# Side-chain changes in a minibinder against a single-stranded DNA-binding protein

The target is single-stranded DNA-binding protein from *Ruminococcus*.

Target sequence: MLNKFLVAGRMTADPEIKTVGDNRLCKFTIACERPKRKGEEKTETDFFTCTAWNRNADVVVDWFGKGDIITLVGAVHINQYEKNGEKRNSTEVKVEEIHFSGGKKNNNTNAGSDEEPLF

Starting binder sequence: SDEEAAAARRRAAYRRVMERLRARIEDYLENDADDPELEAKARRFKEIFSRIIEASDEEFDDLFDRMKEDYMENVEVFAEIRARRAARLAQ

Nothing here is measured; all structures and outcomes are predicted.

## E4H, F78Y and R82K

Our model suggests that E4H, F78Y and R82K greatly hinder recognition relative to the starting design, which remains the baseline. Binder R82, on helix 3, originally forms salt bridges with target D58 and D62, while binder E4 and F78 make little or no contact. Lysine keeps the charge but may span two carboxylates less well than arginine, although the variant yields no reliable pose to check.

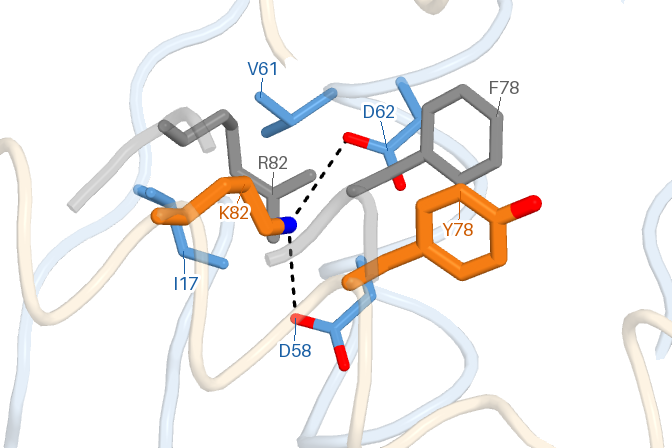
R82K and F78Y (old side chains gray, new orange) with target D58, V61 and D62 (blue). These views use one predicted model apiece and draw its polar contacts as dashes; the discussion ignores those that don't recur across predictions.

## Y14G, D61E and R82I

For the Y14G, D61E and R82I variant, the result is a large loss in predicted binding. Glycine removes the helix 1 ring lying against target F100, and isoleucine cannot replace the salt bridges of binder R82. Binder D61 only grazes target K104. The variant cannot be placed confidently, and either lost side chain could matter.

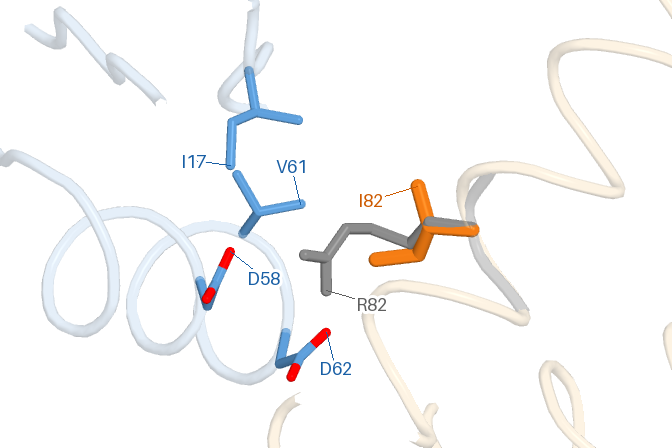
R82I, laid onto the baseline pose, with target D58, V61 and D62.

## R10K, F64L and Y71Q

Carrying R10K, F64L and Y71Q, the binder is expected to attach far less firmly. In the baseline, binder R10 hydrogen-bonds to the target G102 backbone, while binder F64 and Y71, on helix 3, both meet target W63. No dependable pose emerges, but removing two rings plausibly weakens packing around that tryptophan.

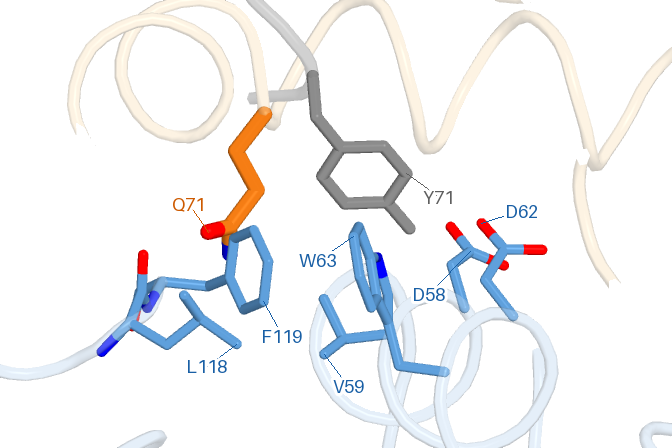
Y71Q, laid onto the baseline pose, with target D62, W63 and F119.

## Y14M, V17L and D62W

The binder bearing Y14M, V17L and D62W is predicted to stick about as well as the baseline, which stays. In a shifted pose, binder M14 scarcely reaches target F100, but L17 extends from target W63 to F64, D68 and F100. These helix 1 effects may cancel. Binder position 62 makes no lasting contact either way.

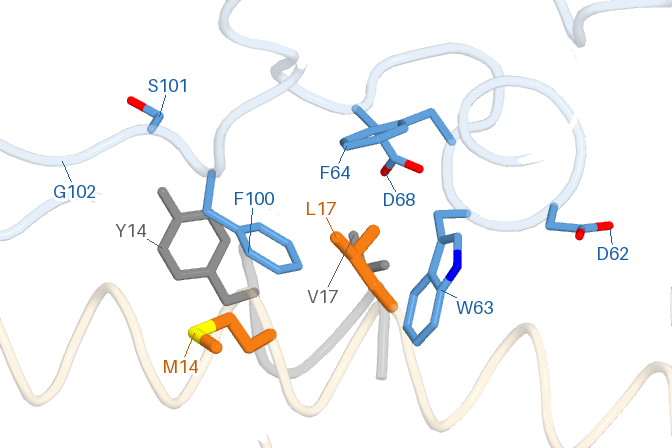
V17L and Y14M with target W63, F64, D68 and F100.

## D65Y

With D65Y, the binder ranks alongside the baseline in predicted binding, and the change is not kept. On helix 3, the tyrosine rests against target K104, whereas the aspartate has no steady partner. An added contact need not bring a gain.

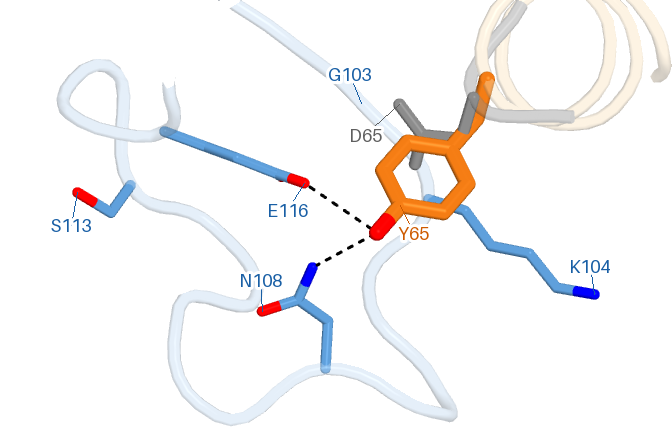
D65Y with target G103 and K104.

## R11K, K68Q and F78M

Per the predictions, R11K, K68Q and F78M appear to compromise binding severely. Binder position 68 largely loses its packing against target L118, while positions 11 and 78 remain peripheral. The pose moves, separating binder F64 from target W63 and binder Y71 from target D62, which may explain the loss.

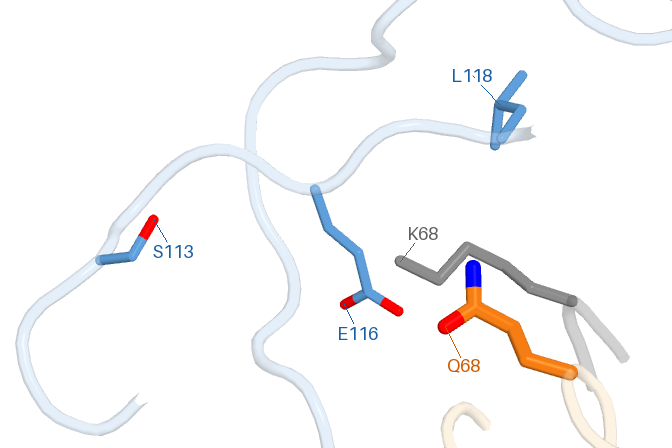
K68Q with target E116 and L118.

## R20Y, L21H and F78Y

Our model suggests that R20Y, L21H and F78Y hinder recognition. On helix 1, replacing binder R20 removes a salt bridge to target D68 and a hydrogen bond to the target W63 backbone. Binder H21 keeps its packing partners and bonds to the target D62 backbone, apparently too little compensation in the shifted pose. Binder position 78 stays marginal.

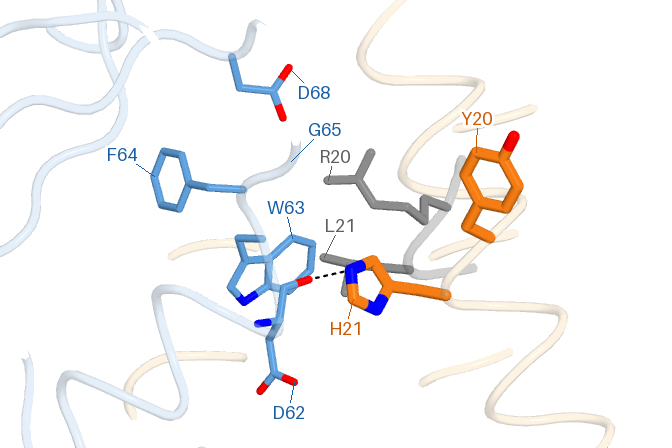
L21H and R20Y with target D62, W63 and D68.

## K68M, V75T and L89A

For the K68M, V75T and L89A variant, the result is a gain in predicted binding, making it the baseline. Binder position 68 leaves target L118 for W63 and F100, whose rings should suit uncharged methionine. The pose shifts, bringing binder R44 and I48, on helix 2, against target F119. Binder T75 only brushes the target and A89 stays clear. No change is isolated, so the credit belongs to the set.

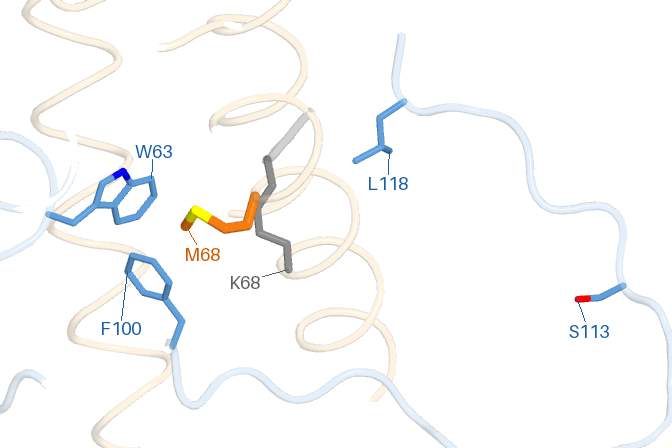
K68M with target W63, F100 and L118.

## F45M, D65E and R82I

Carrying F45M, D65E and R82I, the binder is expected to attach far less firmly. Binder M45 still meets target F119, and binder E65 lies against target K104. Binder I82, however, loses the salt bridges to target D58 and D62, a plausible contributor to the decline.

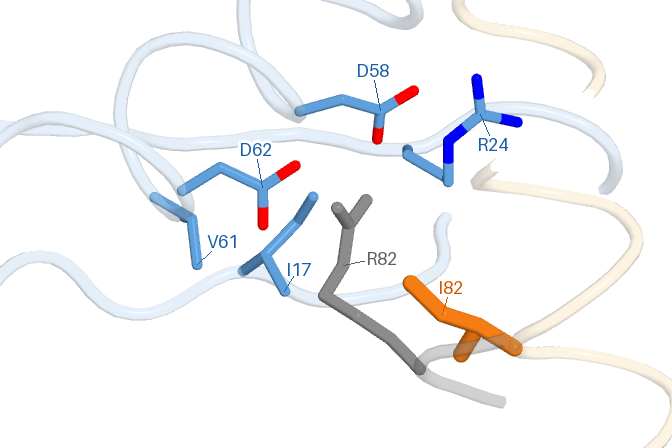
R82I with target D58, V61 and D62.

## V17P, F78R and R82N

The binder bearing V17P, F78R and R82N is predicted to stick far worse than the baseline. Proline may distort helix 1 beside target W63, and asparagine removes the charge facing target D58 and D62. The arginine at binder position 78 seems not to compensate, though the pose is too uncertain to show why.

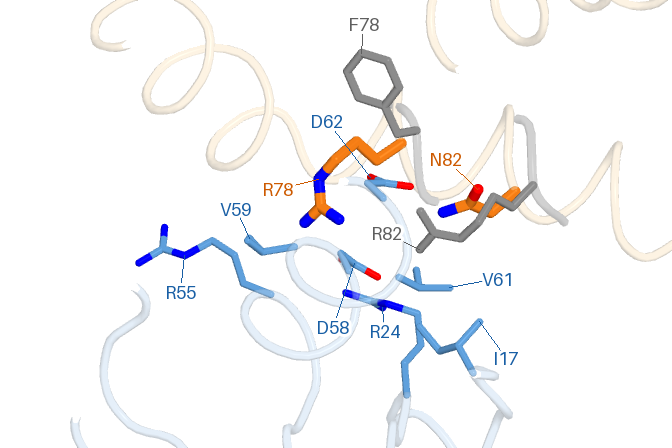
R82N and F78R, laid onto the baseline pose, with target D58 and D62.

## M18L, D65L and R82V

With M18L, D65L and R82V, the binder ranks far below the baseline in predicted binding. Binder L18 preserves contact with target W63, and binder L65 only skims target F100. Binder V82 has no steady partner and the pose shifts, again suggesting that the arginine is an anchor.

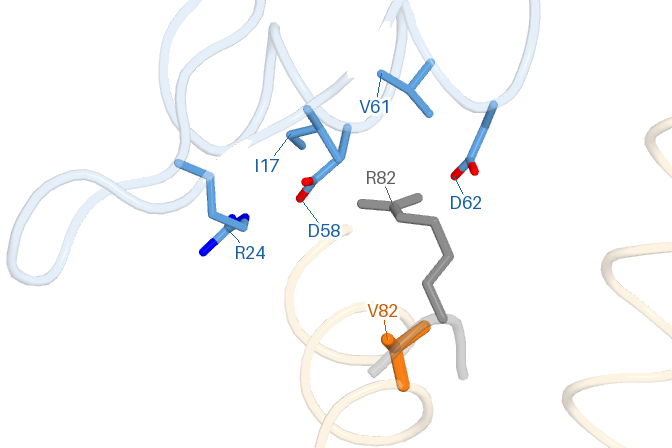
R82V with target D58, V61 and D62.

## R24Y, F45L and A79E

Per the predictions, R24Y, F45L and A79E appear to compromise binding severely. Binder position 24 loses its salt bridge to target D62, and binder position 45 lets go of target F119. Binder E79, on helix 3, pairs with target R24 but approaches target D58, where repulsion may offset the benefit.

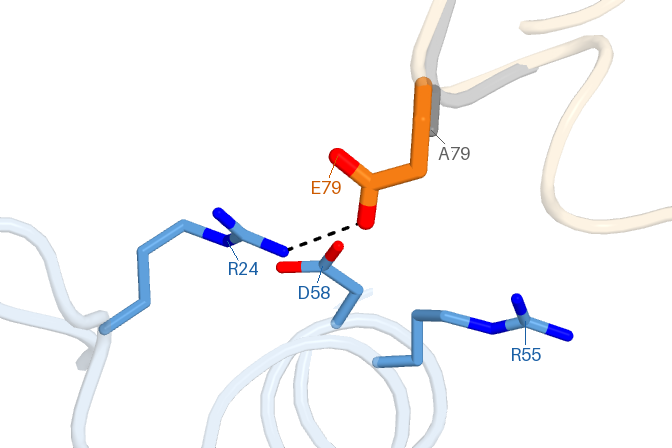
A79E, with the old binder laid onto the new pose, beside target R24, R55 and D58.

## Y14F, I48V and D61M

Our model suggests that Y14F, I48V and D61M leave recognition about the same, so the baseline stands. Binder F14 keeps its ring against target F100 without the hydrogen bond to target S101. The shorter binder V48 loses target L118 and F119, and binder position 61 stays unengaged. The lost contacts seem dispensable in this combination.

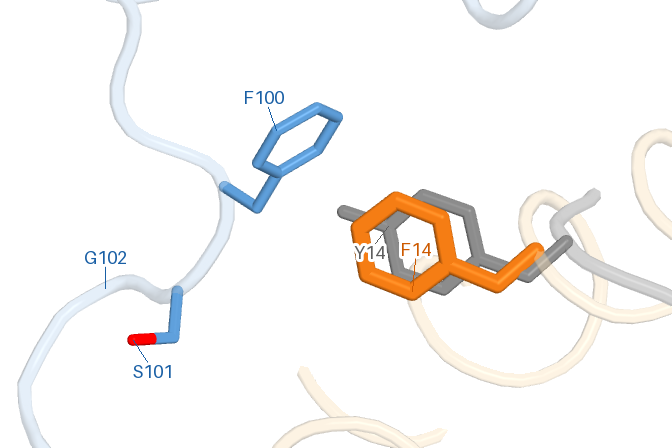
Y14F with target F100 and S101.

## V17I

For the V17I variant, the result is a gain in predicted binding, and it becomes the baseline. One carbon larger, binder I17 retains target W63 and also reaches target D68, probably filling the space beside helix 1 more fully. Binder R24 gains a hydrogen bond to the target D62 backbone.

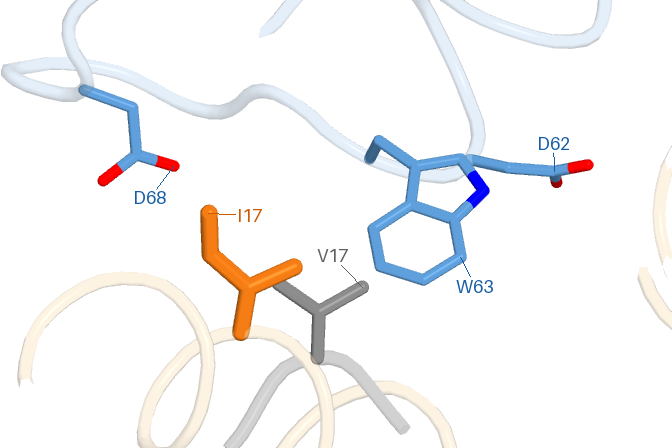
V17I with target D62, W63 and D68.

## R10Y, M68R and E69D

Carrying R10Y, M68R and E69D, the binder is expected to attach more firmly, and all three changes enter the baseline. On helix 1, binder Y10 lies along target S101 and G102, and its hydrogen bond goes to the backbone of target F100 rather than S101. Binder Y14 trades its own backbone bond for packing against target W63 and F64. This fit may outweigh losses on helix 3, where binder R68 keeps target F100 but not W63, and binder D69 releases target A111 and G112.

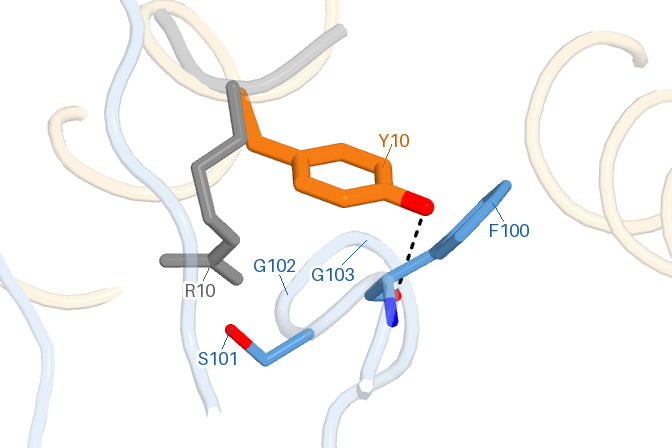
R10Y with target F100, S101 and G102.

## F45M

The binder bearing F45M is predicted to stick worse than the baseline and is set aside. Both helix 2 side chains meet target F119, so contact alone does not explain the loss. A rigid aromatic partner may fit better, and a new approach between binder D62 and target E115 may add repulsion.

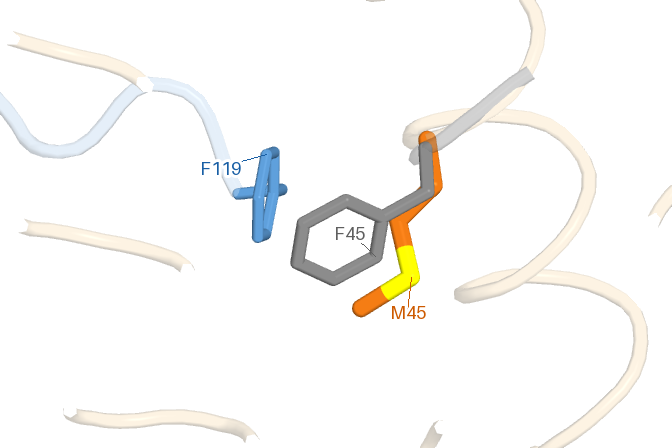
F45M with target F119.

## I17V, F45L and D70P

With I17V, F45L and D70P, the binder ranks far below the baseline in predicted binding. I17V reverses an earlier gain, while the other changes replace two partners of target F119. Proline may also disrupt helix 3, but no trustworthy pose is available to confirm this.

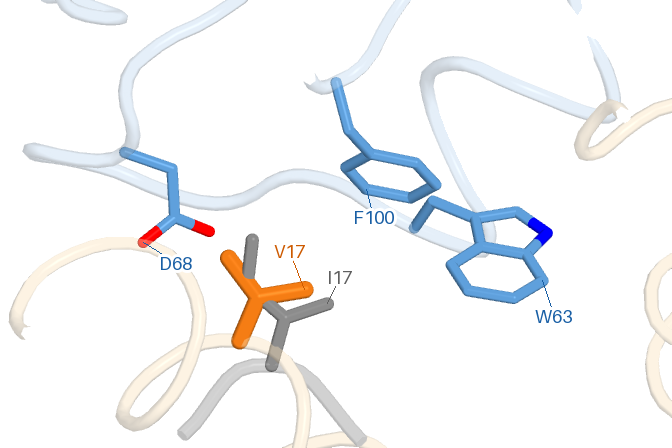
I17V with target W63, D68 and F100.

## What the target asks of a binder

The best design carries R10Y, V17I, K68R (by way of methionine), E69D, V75T and L89A. It is predicted to bind far better than the start, with a confidently modelled interface.

Final binder sequence: SDEEAAAARYRAAYRRIMERLRARIEDYLENDADDPELEAKARRFKEIFSRIIEASDEEFDDLFDRMRDDYMENTEVFAEIRARRAARAAQ

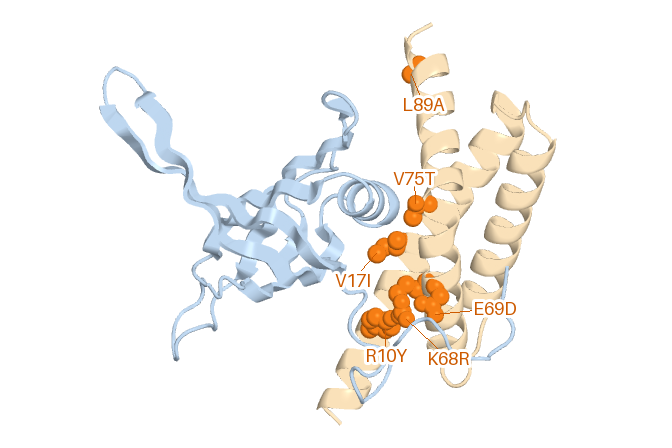
The final complex, with the target pale blue, the binder pale orange and side chains differing from the start as orange spheres.

The predictions favor hydrophobic packing around target W63, supplied by binder Y14, I17, M18, L21, F49, F64, M67 and Y71. Single changes support isoleucine over valine at binder position 17, and phenylalanine over methionine at position 45, facing target F119. Binder Y10, along the target F100–G102 loop, is favored as part of a combination.

Around this core, the predictions favor arginines: binder R20 facing target D68, binder R24 at the target D62 backbone, and binder R82 between target D58 and D62. Every variant replacing R82 fares far worse, even with lysine, although each carries other changes too. On similarly combined evidence, the predictions discourage removing the other two arginines, stripping several rings from the core, or putting proline into the contacting helices.